Q: What surface does this nanobody cover on its target, a DUF3658 domain-containing protein from Variovorax?

Target sequence: MPRRCKVFGRIWPEADVHPGHASWGFRTMTDNDTFDTELSPAEREQVARLPESDLALIDAALLSQVTGQWRKVARVVGMAMLSMPDHTEDVPDAFFARRVALLVESGRLESQGDLRRMRFSEVRWRSA

Starting nanobody: EVQLVESGGGLVQAGGSLRLSCVASGITIEDNSLAWYRQPPGNERDWVATIVKDETYYADSVKGRFTVSRDNAKNTLYLQMNSLEPEDTATYYCWDFNNMIWGQGTLVTVSS

Predicted structure:
Amino acid sequence: MPRRCKVFGRIWPEADVHPGHASWGFRTMTDNDTFDTELSPAEREQVARLPESDLALIDAALLSQVTGQWRKVARVVGMAMLSMPDHTEDVPDAFFARRVALLVESGRLESQGDLRRMRFSEVRWRSA
Amino acid sequence: EVQLVESGGGLVQAGGSLRLSCVASGITIEDNSLAWYRQPPGNERDWVATIVKDETYYADSVKGRFTVSRDNAKNTLYLQMNSLEPEDTATYYCWDFNNMIWGQGTLVTVSS
């Protein structure tokens, strides 16, 4: 089955899958040991090839999950990935988190916490 | 029950224009983020355009030719398609990011 159009039904791999069910809160070492926005060399090459339209879609999906209330970046990223019917497994959640940081930097969103750590940061629409 | 119903598809010559409609029920379209997707025959579904609040976003292939908009009084999302090309031939779907539902689609055929 082609997978480019099937984003929904994908489980947020970092937010929902942790070995911490045997030891709560531990999913992988990446949740707390490194920044959630880091990309491997292979992932950097992958995202460098994304066309501008894919970036616009990712940004739109992220913005669709933001409200006027503070929301964890991890939730915004996870829901954005689930809401994208045209998904590929090749675009990592770390890249979505980088796009959130760029949306904050550009003045689209307000943030609090450490945007490099999705579970320790929040975003909302900037008040008028 | 949330429902999205597309209409306005048909056969049009290259260079022509068409306007698609997506009538929503069970939601207030003003409060939701919505998109147009399309599925060319024998191909995967591709993103076309999104509206989030009052901001619009477009796939590169349609920028400058397509415009997404909405009419809150009619609870309807629109896609105005101009300068149509044969490559725009597809079934067009409306998508609601918040409820994660599709409409049933409307077929657009662009002849050479």

A: A mostly helical face, running from target S53 to S64 and taking in L82 and S83, bordered by P85 and R108 in loops and W125 in a strand. The binder's CDR2 lies over A60, L63, R108 and W125, while CDR3 reaches A61, S64 and L82 to P85. Numbering is sequential along each chain, with no antibody scheme. All structures and effects here come from comparing computer predictions, and none is measured.

Q: What does Y57V do in the binder's CDR2?

A: The predicted effect is negative. Y57 rests on target A60 and hydrogen-bonds to R108. Valine keeps neither contact and meets A56 instead, which binder W47 stops touching. A short, branched side chain probably cannot cover the helix as a ring does. The starting design remains the running best.

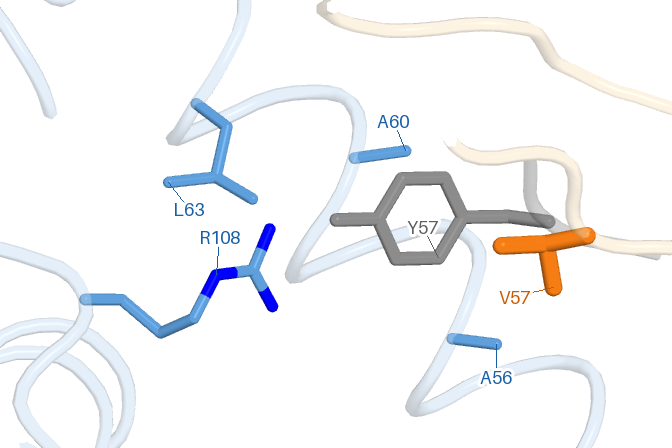
Y57V near target A56, A60, L63 and R108, with the old side chain gray, the new one orange and target residues blue. Throughout, dashed lines are the polar contacts of just the one model drawn; only those that persist from model to model count as bonds in the text.

Q: How about S33L/V52D/K53R, spanning CDR1 and CDR2?

A: This candidate underperforms badly in silico and is dropped. Originally, binder S33 touches target S64, V52 touches L63 and W125, and K53 lies against W125. The variant has no reliable placement, so its contacts are unknown. Putting aspartate against a hydrophobic patch may be costly, but the edits cannot be judged separately.

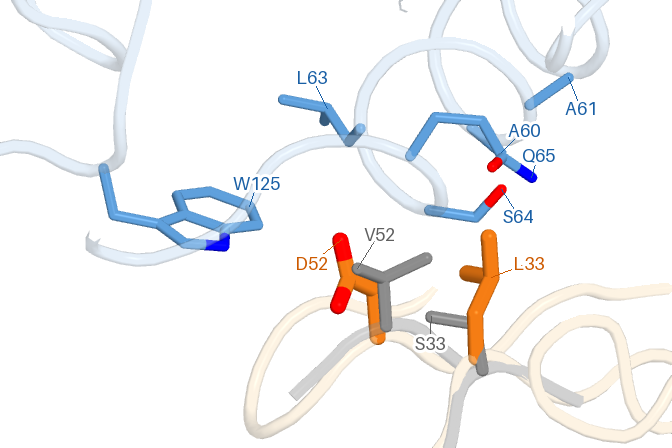
V52D and S33L laid onto the earlier design's pose, near target L63, S64 and W125.

Q: And S33P alone?

A: It is predicted to bind more weakly, so serine stays. Proline still touches target S64, and binder E55 and Y57 add contact with R108 and L63 respectively. In CDR3, however, W95 loses its packing against S83, and M100 leaves L82 and S83. Proline's rigid backbone may shift how the binder sits.

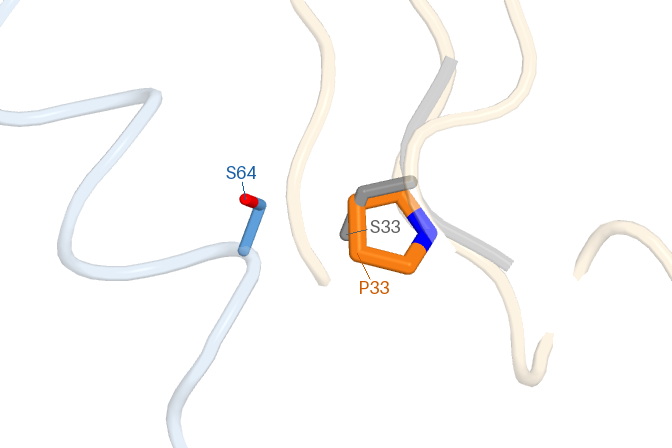
S33P beside target S64.

Q: What comes of M100R in CDR3?

A: It outperforms the starting design in silico and becomes the running best. Methionine touches target L82 and S83. Arginine keeps only S83, while binder Y57 gains L63. A long side chain with a charged tip may suit a partly exposed spot, but no salt bridge appears, and the contacts do not clearly explain the gain.

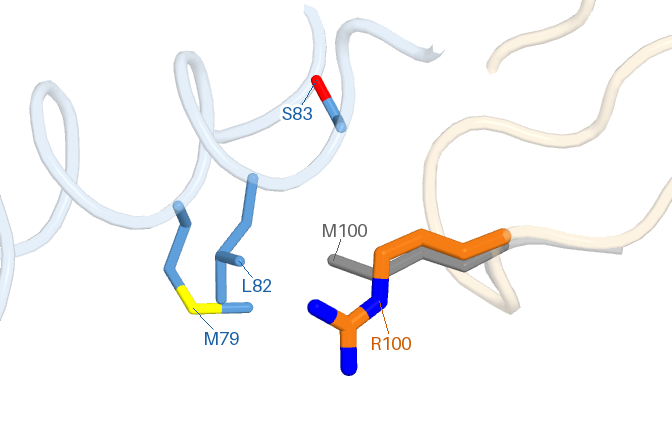
M100R near target M79, L82 and S83.

Q: What about F97Y, also in CDR3?

A: Tighter binding is predicted, and Y97 joins R100 in the running best. Both rings lie against target A61, S64 and S83. The added hydroxyl makes the ring more polar, which could suit the neighboring serines, though the unchanged contacts leave the cause open.

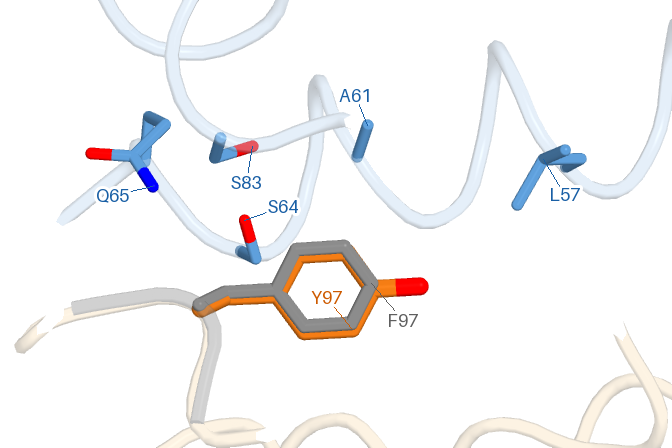
F97Y among target L57, A61, S64, Q65 and S83.

Q: What happens with E55I in CDR2?

A: The predicted effect is positive, and the edit is carried forward. Glutamate forms a salt bridge with target R108, whereas isoleucine nestles against both R108 and W125. Binder Y57 gives up its hydrogen bond to R108 and spreads onto A56 and D59. Arginine's aliphatic stem and tryptophan's ring both offer nonpolar surface, and covering them seems to be worth more than the lost polar bonds.

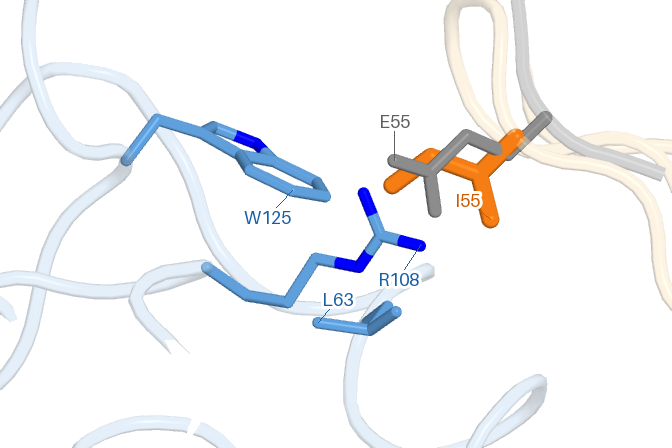
E55I near target L63, R108 and W125.

Q: How does S33D/T50W/Y57W fare?

A: Far weaker binding is predicted, and none of these edits is kept. In the running best, binder S33 meets target S64, T50 meets A60, and Y57 covers A56, D59, A60 and L63. The candidate cannot be positioned with any confidence. The tryptophans might crowd each other over A60, although the new charge at binder position 33 could also matter.

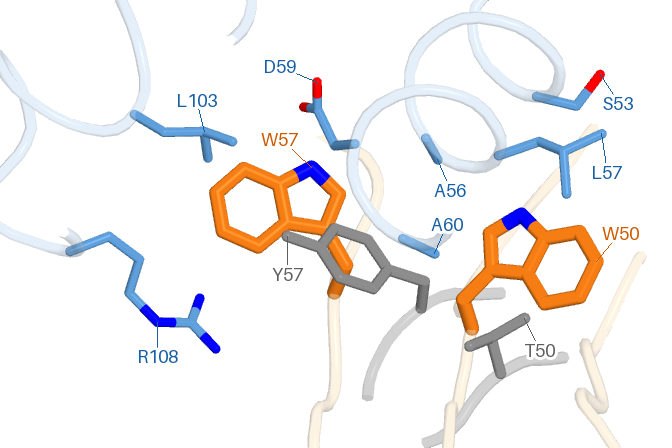
Y57W and T50W near target A56, L57, D59 and A60.

Q: What does Y97W do?

A: It underperforms the running best in silico, so tyrosine stays. Tryptophan retains tyrosine's contacts with target A61, S64 and S83 and extends to L57, M84 and P85. Touching more of the target does not guarantee a better fit, and the larger ring may be awkward to accommodate here.

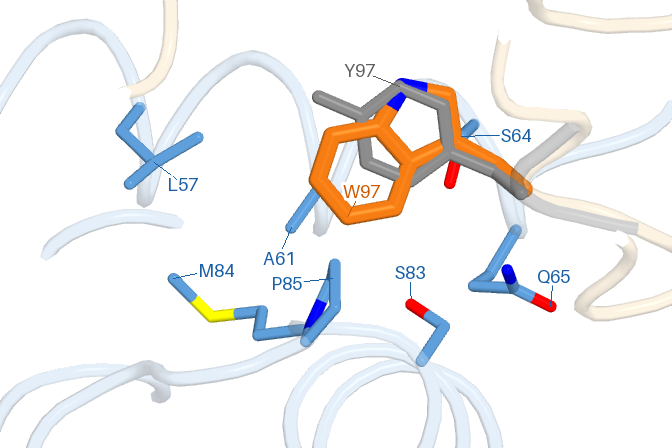
Y97W among target L57, A61, S64, S83, M84 and P85.

Q: And Y97I?

A: The predicted effect is about neutral, and the running best is unchanged. Isoleucine holds target S64 but gives up A61 and S83, and binder R100 also loses S83. This suggests that neither the ring nor its hydroxyl is essential, though the contacts do not show what offsets the losses.

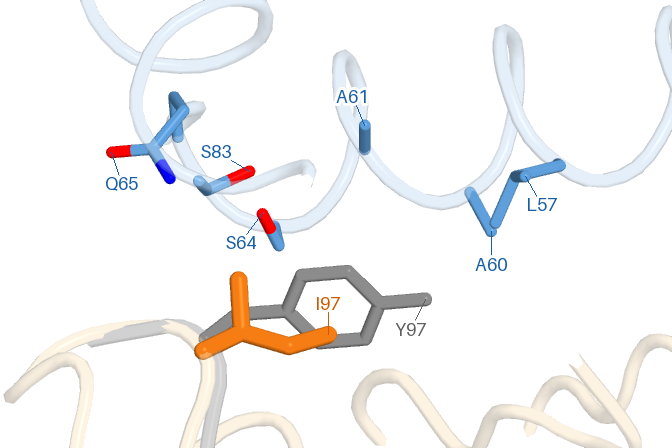
Y97I near target A61, S64, Q65 and S83.

Q: What about S33E/I55A/Y57R?

A: The predicted effect is strongly negative, so the candidate is set aside. No dependable arrangement of the complex emerges. The edits add a charge beside target S64, shorten the side chain covering R108 and W125, and replace the ring over A56, D59, A60 and L63. Any of these could contribute.

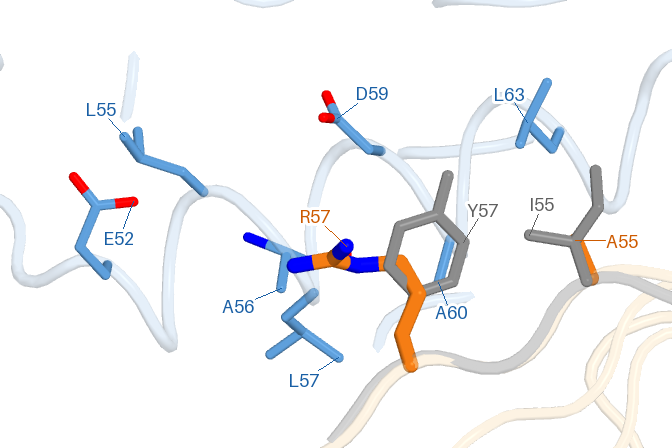
Y57R and I55A laid onto the earlier design's pose, near target A56, D59, A60 and L63.

Q: How does I55L compare?

A: It performs about as well as the running best in silico, and isoleucine is retained. Leucine touches the same target residues, R108 and W125, although binder W47 loses S53 and Y57 loses D59. Nonpolar bulk of this size appears to matter more than where the side chain branches.

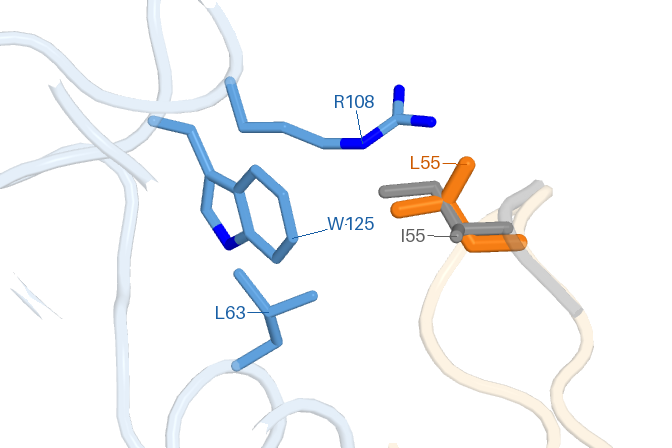
I55L near target L63, R108 and W125.

Q: What does Y57R do by itself?

A: It is predicted to bind much more weakly and is dropped. Where tyrosine covers target A56, D59, A60 and L63, arginine only grazes A56 and forms no salt bridge with D59. Binder I55 gains L63, but N98 loses a hydrogen bond to the backbone of S64. A flexible, charged chain seems a poor substitute for a flat ring. This edit alone could account for the result of S33E/I55A/Y57R, though it does not clear the other edits.

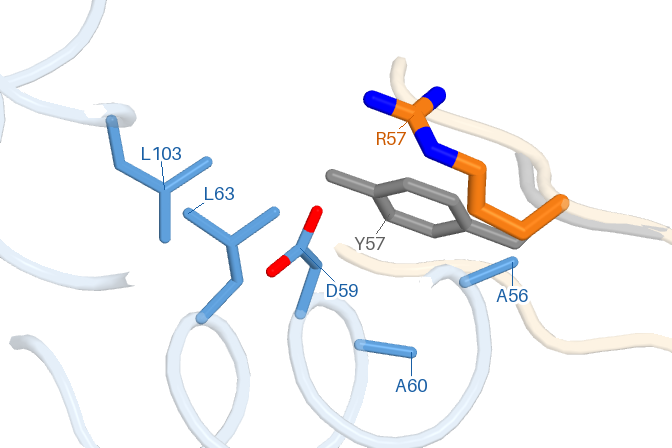
Y57R near target A56, D59, A60 and L63.

Q: What about S33G in CDR1?

A: Predicted binding is essentially unchanged, and serine stays. With the side chain gone, contact with target S64 becomes marginal. Serine therefore seems to contribute little directly, which fits the idea that proline's cost comes from its shape or backbone constraint.

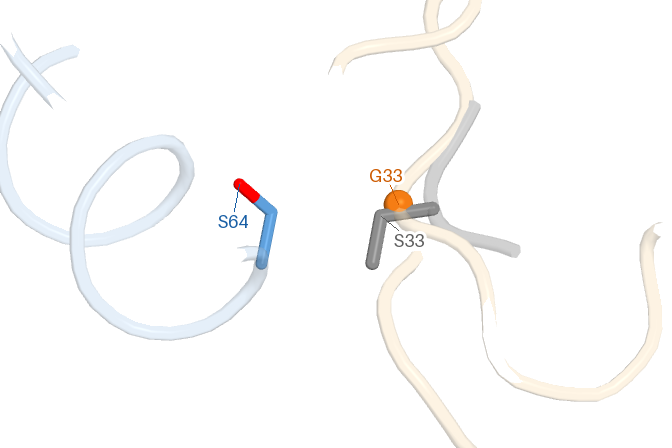
S33G beside target S64.

Q: And Y97P?

A: It comes out level with the running best in silico and is not adopted. Proline keeps target S64, loses A61 and S83, and makes a backbone hydrogen bond to Q65. Binder S33 gains a hydrogen bond to S64, while W47 loses S53 and V52 loses S64. These changes may roughly cancel. Proline is tolerated here, unlike at binder position 33.

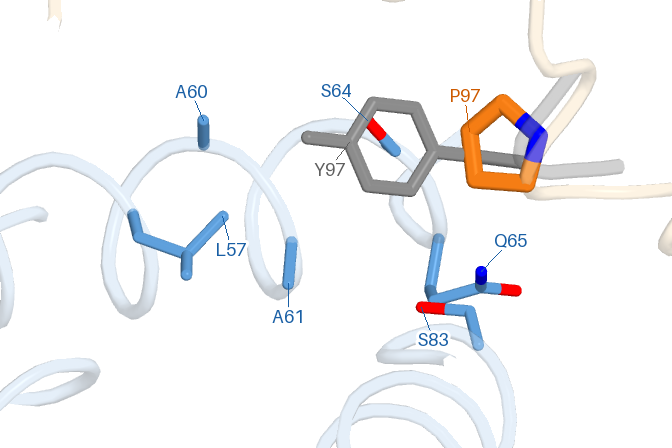
Y97P near target A61, S64, Q65 and S83.

Q: What is the effect of Y57S?

A: Weaker binding is predicted, so Y57 stays. Serine touches target A56 but leaves D59, A60 and L63, and the binder takes up a different pose. A hydroxyl without the ring is apparently not enough.

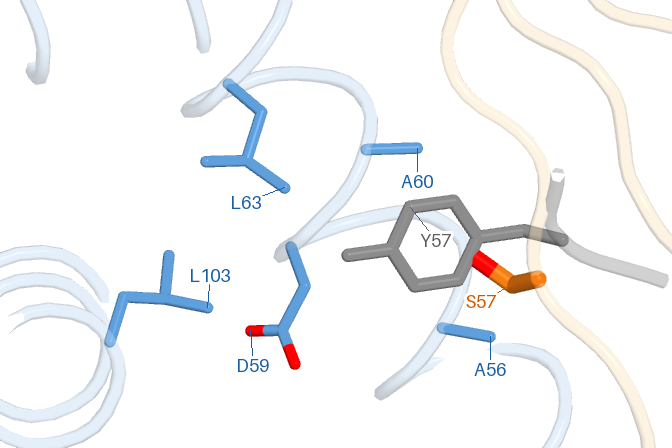
Y57S near target A56, D59, A60 and L63.

Q: And Y57T?

A: It underperforms by a wide margin in silico and is not kept. Threonine only brushes target A56 and A60, losing D59 and L63, and the pose again changes. Together with valine, arginine and serine, this suggests that tyrosine's broad ring helps seat the binder on the helix. The contacts do not explain why threonine costs more than serine.

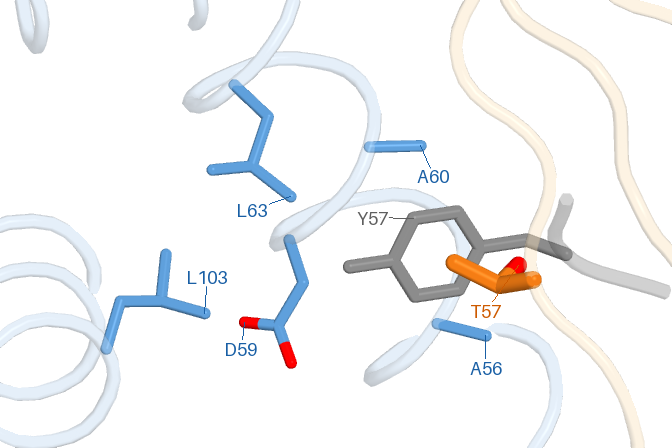
Y57T near target A56, D59, A60 and L63.

Q: What does K53R/D54E/A59H do in CDR2?

A: This candidate is predicted to bind more tightly and becomes the running best. Binder R53 lies against target W125 as lysine does, and position 54 has no lasting target contact before or after. H59 rests against target S53, which alanine scarcely reaches, and binder D60 gains a hydrogen bond to S53. Fuller coverage of that serine may help, as may arginine's flat, charged group beside an aromatic ring, but no edit can be credited alone.

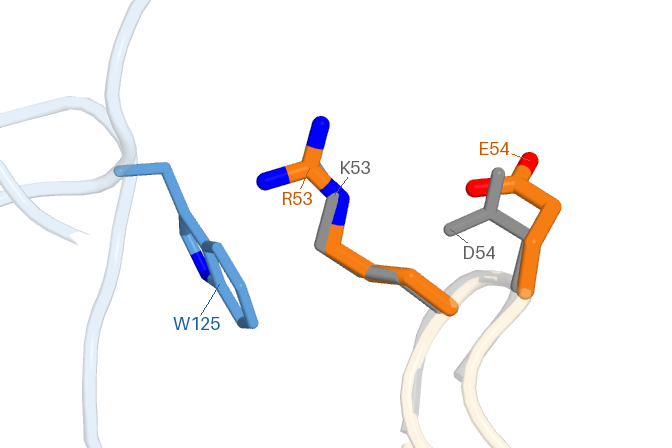
K53R and D54E near target W125.

Q: Which design is best overall?

A: The one carrying K53R/D54E/E55I/A59H/F97Y/M100R. It far outperforms the starting design in silico, and its interface is predicted with confidence.

Final nanobody: EVQLVESGGGLVQAGGSLRLSCVASGITIEDNSLAWYRQPPGNERDWVATIVREITYYHDSVKGRFTVSRDNAKNTLYLQMNSLEPEDTATYYCWDYNNRIWGQGTLVTVSS

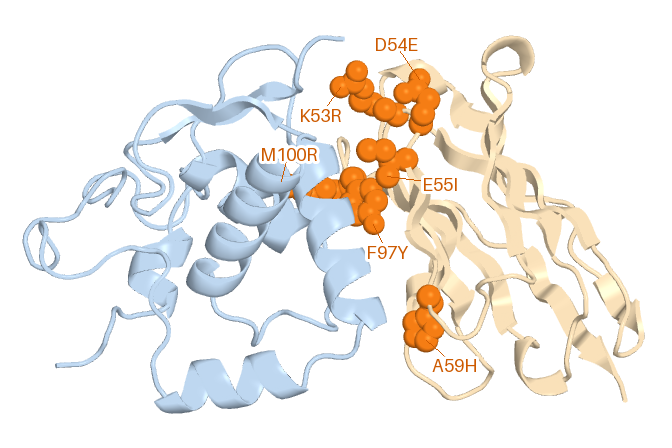
The whole final complex, with the target pale blue, the binder pale orange and side chains that differ from the start as orange spheres.

Q: What does this target want from a binder?

A: The predictions favor tyrosine at binder position 57, spread over target A56, D59, A60 and L63, and isoleucine or leucine at 55, against R108 and W125. They also favor R53, E54 and H59 as a set. In CDR3, arginine is preferred to methionine at 100. Position 97 is more permissive: tyrosine, isoleucine and proline fare similarly, while phenylalanine and tryptophan do less well. Serine or glycine suits position 33.

Other binder residues support the modelled interface without being tested singly. W47 covers target S53, A56 and L57, T50 meets A60, and V52 meets L63, S64 and W125. D60 hydrogen-bonds to S53, and W95 and N98 to the backbones of S83 and S64 respectively. Y37, W95 and W102 surround P85, and R45 forms a salt bridge with D86.

The predictions argue against small side chains or arginine at binder position 57, proline at 33 and tryptophan at 97. Combinations that put a larger or charged residue at 33 while altering CDR2 also fare very poorly. Overall, they favor well-fitted nonpolar coverage of the helix and neighboring W125 over added bulk or a preserved salt bridge to R108.